Engineer: The starting design is an 82-residue minibinder against a Bro-N domain-containing protein from Bacteroidales.

Target: MNMEKKTIVTINGNGTVSVPDKVMMQDFEIAGLFGVMIPAIRSDIRAILKTGIIAGNFTNGATLVGNNILPDYHGLDMVVALAFRIQSPQAELFRRWILTKMAERGQHITPQIFVAMSSKRSPETLN

Starting binder: SDELIRILSKYGNDEQYIRILIVAILWVIEQEKKEKDEEKKKALKELREYLIKLLEEKSPEVGDDGEEALKVIEKELEKLNQ

This is the structural model for those sequences.
């Protein structure tokens, strides 16, 4: 049984997102998904855990990273939380996909929502 | 495609769905606070209100966890009005 292939989130070449039934991703897999460096992922995981919104799951192991003990594996809630903190094209695509799917459930999708989701704050774009 | 909705329902973990909603709502609140374009700000407010409606609909199914999530969101909304 190939658990690694069945437990990771991927962004396909056509821009669609594939989410397996059970998500269990290590920091390097999440870094690859979002196109950022592993130290940045570890920093964001620590920050998210400090909020208390997402409790770490240590049942599948933990690693000491600096002065912090981080879970070795992360679920969909952590992957989504990371997408909402990371500034990369892949994270933006993932955020848009999540929010679009949630908005589709209520048939509340407008072009202005998509434009707002892509805006981060552009001081140089003097509106 | 309804792939995301089907996947979320398939997990059977309403707690995880609630956490994802909270994360999304908090992100939209932060973008709304930073956004200077009034048209974009209005679109963010509409998205936020819809996501909160989803959380309110799910809250009775998860009991105390749903009520706690709504209190967290209410607290952050008060900061937005500062």
């Amino acid at each position: 049984m190939n658990m690694e292939k069945k437990t990771i989130v991927t962004i396909n070449g056509n821009g669609t997102v594939s989410v397996p039934d059970k998500v269990m991703m290590q920091d390097f897999e999440i870094a690859g998904l979002f196109g950022v460096m592993i130290p940045a992922i570890r920093s964001d995981i620590r920050a998210i855990l400090k909020t208390g919104i997402i409790a770490g799951n240590f049942t599948n192991g933990a690693t000491l990273v600096g002065n912090n003990i981080l879970p070795d594996y992360h679920g969909l809630d952590m992957v989504v939380a990371l997408a909402f903190r990371i500034q990369s094209p892949q994270a933006e695509l993932f955020r848009r996909w999540i929010l679009t799917k949630m908005a589709e459930r209520g048939q509340h999708i407008t072009p202005q929502i998509f434009v707002a989701m892509s805006s981060k704050r552009s001081p140089e774009t003097l509106n | 495609s309804d792939e995301l909705i089907r996947i979320l329902s398939k997990y059977g973990n309403d707690e995880q769905y609630i956490r994802i909603l909270i994360v999304a709502i908090l992100w939209v609140i932060e973008q709304e606070k930073k956004e200077k374009d009034e048209e974009k700000k209005k679109a963010l407010k509409e998205l936020r209100e819809y996501l909160i409606k989803l959380l309110e609909e799910k809250s009775p199914e998860v009991g105390d966890d749903g009520e706690e999530a709504l209190k967290v969101i209410e607290k952050e909304l008060e900061k937005l009005n500062q």

How does it sit?

Analyst: The structures and all changes in binding are computed, with nothing measured. Binder helix 2 lays I20, V23 and W27 across a largely hydrophobic surface including target L76, V80, F84 and L99. Helix 1 rests L4 against target W97, and helix 3 follows target A103 to M117.

Engineer: What does L4Q/E35Q do?

Analyst: Binder L4 touches target W97, I98 and K101, while E35, in a loop, has no lasting contact. The pair is predicted to be strongly deleterious. No reliable pose emerges, and neither replacement can be singled out from this variant.

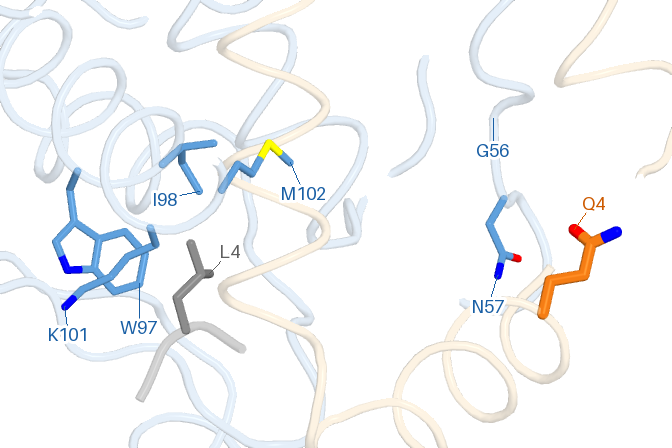
L4Q beside target W97, I98 and K101, with the old side chain gray, the new one orange and target residues blue. Throughout, dashed lines are the polar contacts of just the one model drawn; the text goes by what most predictions agree on, which may be fewer bonds.

Engineer: And K10Q/I20E/L21Y/L51P?

Analyst: Binder K10 touches target D21. I20 meets target L76, D77 and V80, and shares target M102 with L21 and L51. Predicted binding weakens greatly, leaving the placement uncertain. A buried charge near an aspartate and a proline in helix 3 are plausible causes.

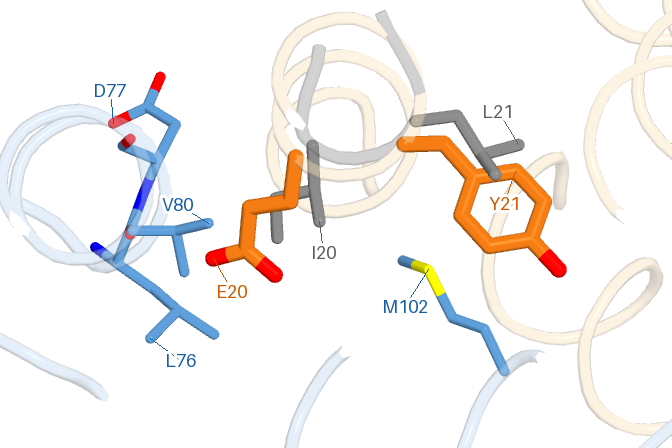
I20E/L21Y with target L76, D77, V80 and M102.

Engineer: What about Y11P?

Analyst: This binder loop tyrosine lies against target D21 and K22, hydrogen-bonding to the former's backbone. The replacement is predicted to be highly beneficial and becomes the baseline. P11 has no stable target contact, but binder Q16 gains packing and a backbone hydrogen bond with target L76. Proline may stiffen the loop and help seat helix 2.

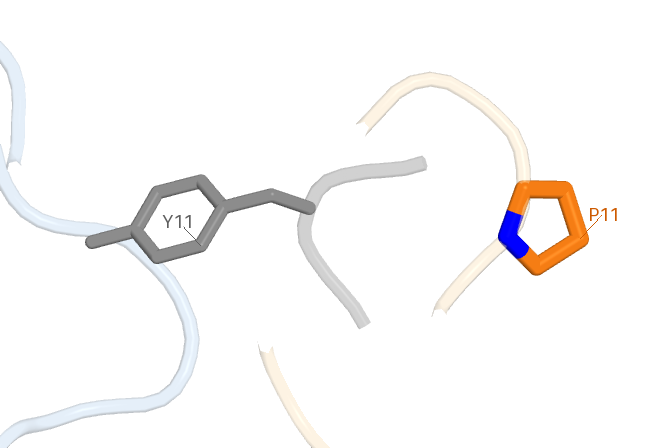
Y11P in close-up.

Engineer: How does A24P/A43K fare on that baseline?

Analyst: Binder A24 touches target F84, and A43 touches target Q112. This is predicted to weaken binding sharply. The pose is unresolved, perhaps because proline interrupts the backbone hydrogen bonds of helix 2.

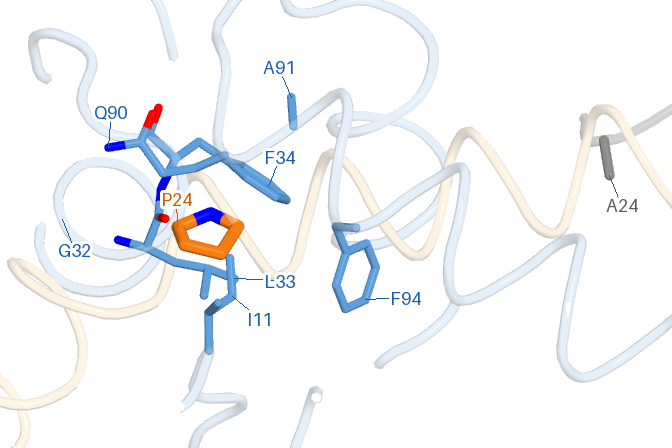
A24P with target L33, F34 and F94.

Engineer: And E35Q alone?

Analyst: Binder E35 still has no regular target partner. The replacement is predicted to be strongly deleterious, with no dependable pose. Contacts don't explain this, but it cautions against blaming L4Q for the earlier loss.

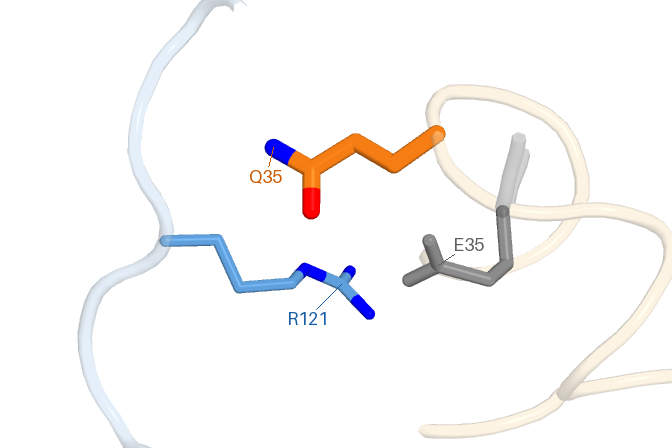
E35Q with target R121.

Engineer: What happens with Q16M/V72R?

Analyst: Binder Q16 touches target L76 and D77 and hydrogen-bonds to their backbones; V72, in helix 4, has no persistent contact. The variant is predicted to strengthen binding and is carried forward. M16 keeps the packing without the hydrogen bonds, while R72 bonds to target T51's backbone and leans on target I53. Either methionine's hydrophobic fit or arginine's reach could be responsible.

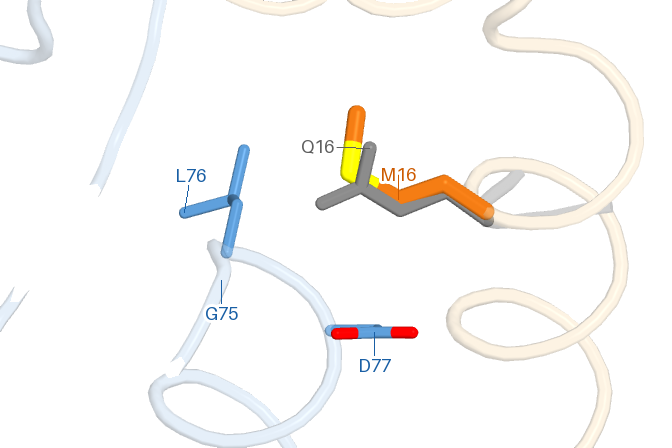
Q16M with target G75, L76 and D77.

Engineer: And I5D/V23M/W27Q/L54W?

Analyst: Binder I5 touches target M102, which L54 only grazes. V23 meets target A81 and F84, and W27 spans target F84, R95, L99 and M117. The set is predicted to be highly deleterious. The binder shifts: D5 pairs with target K101, M23 moves toward target I53, Q27 bonds to target R85, and W54 reaches target L99. These contacts probably cannot replace W27's broad nonpolar surface, though its role isn't isolated.

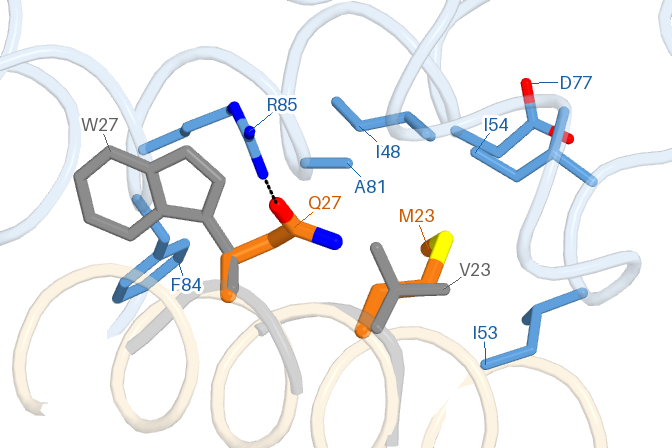
V23M/W27Q with target I53, A81, F84 and R85.

Engineer: What about Y50N/L54Q?

Analyst: Binder Y50 covers target A103, G106 and I109, bonding to the glycine's backbone; L54 skims target M102. This is predicted to be neutral, so the baseline stays. N50 and Q54 bond to the backbones of target A103 and M102, while binder R19 trades its salt bridge with target D77 for backbone bonds to target G52 and I53. Gains and losses may cancel.

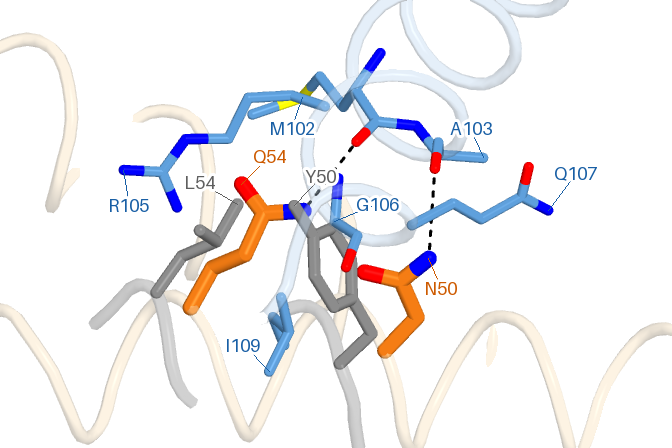
Y50N/L54Q with target M102, A103, R105 and G106.

Engineer: And L4K?

Analyst: Binder L4 sits against target W97, I98 and K101. Lysine is predicted to weaken binding. K4 holds no steady contact, likely because its charge suits neither the hydrophobic patch nor the neighboring lysine.

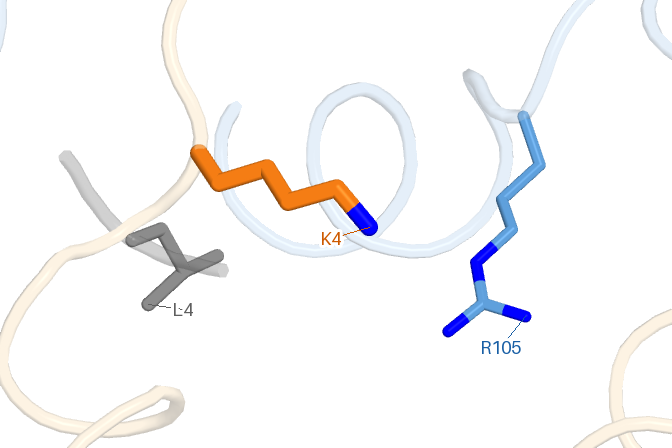
L4K with target R105.

Engineer: What does E46L do?

Analyst: Binder E46, in helix 3, doesn't consistently touch the target. Leucine is predicted to be severely deleterious, and no convincing pose remains. The contacts offer no explanation.

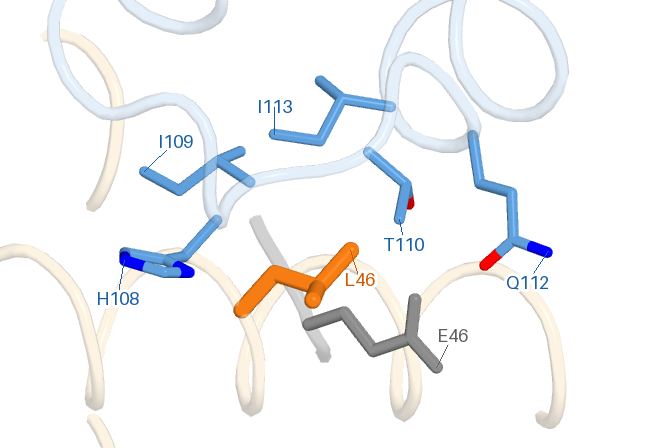
E46L with target I109, Q112 and I113.

Engineer: How about K10L/E30V?

Analyst: Binder K10 forms a salt bridge with target D21; E30 has no stable partner there. Predicted binding falls steeply, with the docking unsettled. Leucine cannot make that bridge, which may contribute, as may the added hydrophobic surface.

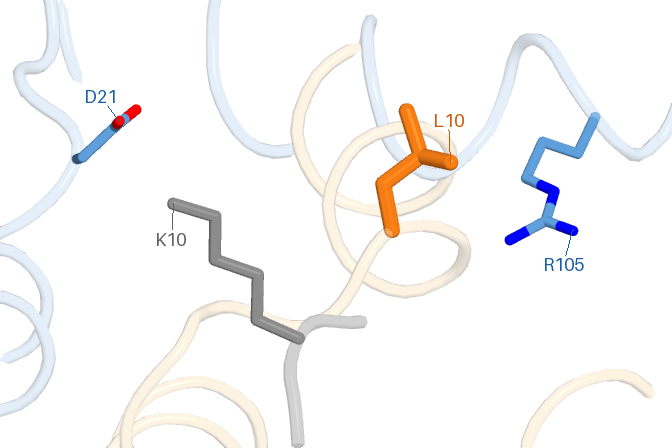
K10L with target D21 and R105.

Engineer: And K34F/L51F?

Analyst: Binder K34 lacks a lasting contact, while L51 touches target M102. The pair is predicted to be strongly deleterious. Without a trustworthy pose, crowding by the larger ring at 51 is only a guess.

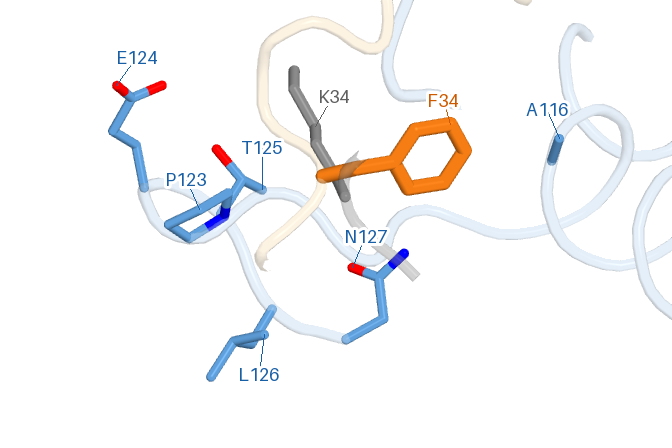
K34F with target A116, P123 and L126.

Engineer: What about R19N/I22V/V23I/L54Q?

Analyst: Binder R19 touches target I54 and salt-bridges target D77. I22 meets target I53, V23 meets target A81 and F84, and L54 brushes target M102. The variant is predicted to be beneficial and becomes the baseline. N19 keeps both partners, now hydrogen-bonding to the aspartate; V22 keeps its contact, I23 adds target I53 and I54, and Q54 has no steady contact. Isoleucine may fill this nonpolar patch better, but no single replacement earns the credit.

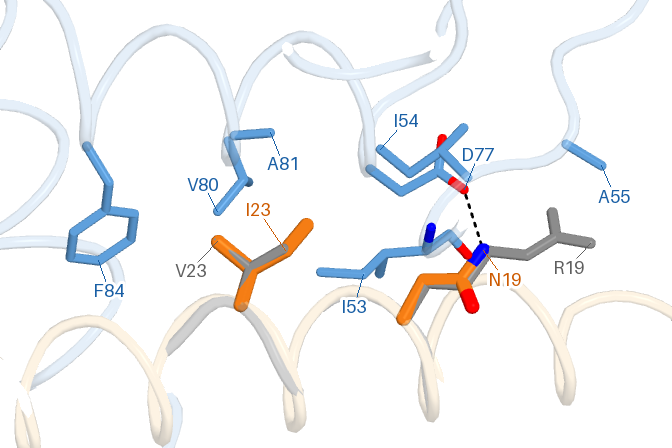
R19N/V23I with target I53, I54, D77 and F84.

Engineer: And N19I/E39N/K40E/R72L?

Analyst: Binder N19 bonds to target D77 and R72 to target T51. K40 touches target V115, and E39 has no regular contact. This is predicted to weaken binding greatly, with no clear pose. Nonpolar side chains at 19 and 72 cannot supply those hydrogen bonds, a possible cause alongside the charge reversal at 40.

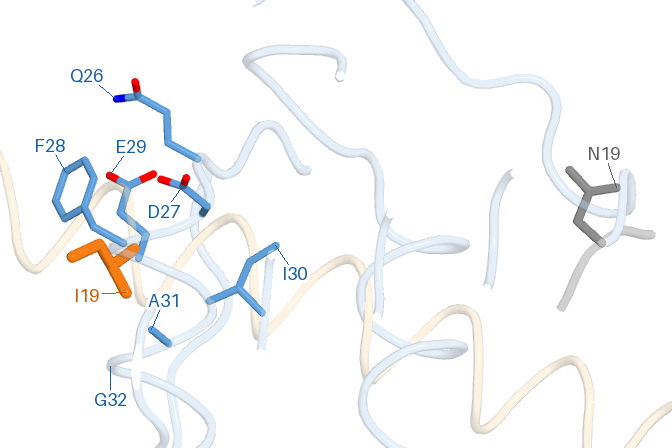
N19I with target D27, F28 and E29.

Engineer: How does S1V/I7N fare?

Analyst: Binder S1 shares a backbone hydrogen bond with target V19, and I7 rests on target V19 and D21. The pair is predicted to be deleterious. V1 disengages, N7 bonds to target D21's backbone, and binder R6 loses its salt bridge to that residue. The new bond seems insufficient to offset helix 1's losses.

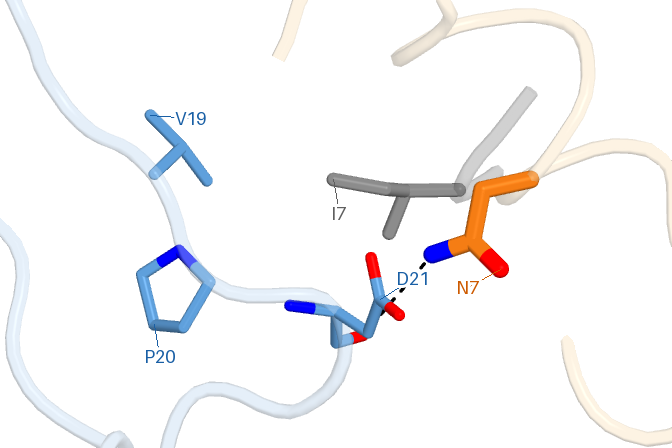
I7N with target V19, P20 and D21.

Engineer: And L47Y?

Analyst: Binder L47 touches target I113. Tyrosine is predicted to be neutral and isn't kept. It bonds to target L99's backbone and spreads onto target A103, I109 and M117, but binder I23 loses target I53 and Y50 loses target A103. The ring may mainly redistribute packing.

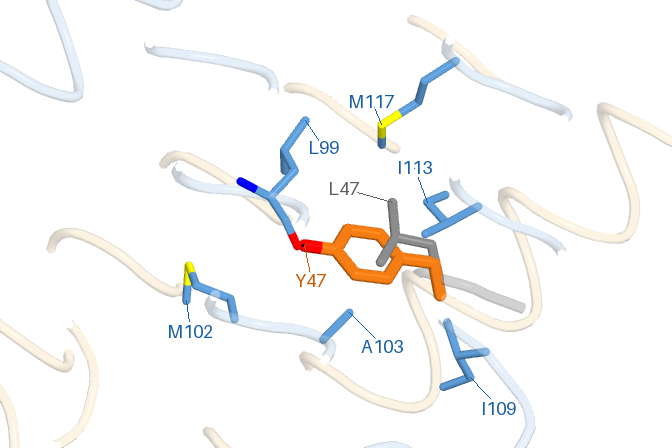
L47Y with target L99, A103, I113 and M117.

Engineer: What about N19G/D37E/L47M/L51Q?

Analyst: Binder N19 engages target I54 and D77, L47 meets target I113, and L51 lightly touches target L99 and M102. D37 has no settled contact. The variant is predicted to be highly deleterious, its placement unreliable. Glycine removes the side chain at 19 and may loosen helix 2, though the other replacements could matter too.

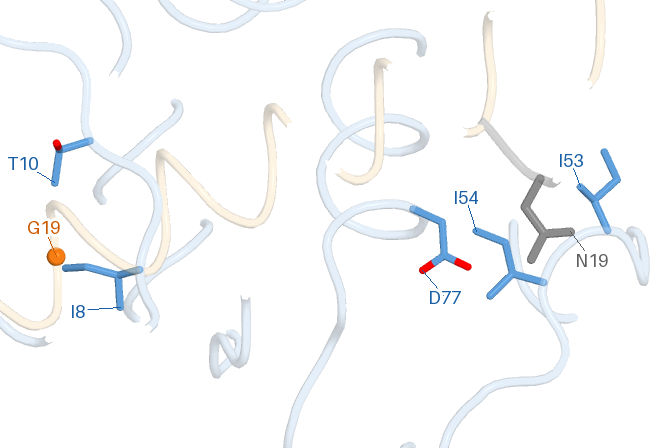
N19G with target I53, I54 and D77.

Engineer: Which design is best overall?

Analyst: The one carrying Y11P/Q16M/R19N/I22V/V23I/L54Q/V72R. It is predicted to bind far better than the start, with a confidently modelled interface.

Final binder: SDELIRILSKPGNDEMYINILVIAILWVIEQEKKEKDEEKKKALKELREYLIKQLEEKSPEVGDDGEEALKRIEKELEKLNQ

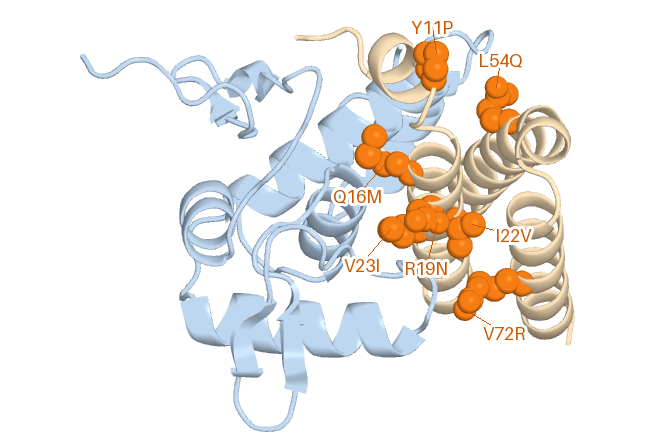
The final complex, with the target pale blue, the binder pale orange and side chains that differ from the start as orange spheres.

Engineer: What does this target want from a binder?

Analyst: The predictions favor a hydrophobic face on binder helix 2, with M16, I20, L21, V22, I23 and W27 covering target I53, I54, L76, V80, F84, L99 and M102. Nonpolar L4 and I7 hold helix 1 alongside, while binder positions 47 and 50 tolerate some change. Around that core, they favor a hydrogen-bond donor at 19 for target D77, arginine at 72 for target T51's backbone, and positive charges at 6 and 10 for target D21. Proline suits loop position 11.

They disfavor charge at binder position 4, and combinations that put proline in helices or polar groups at 20 or 27. They also favor keeping binder E35 and E46, so a residue without steady target contacts isn't necessarily free to change.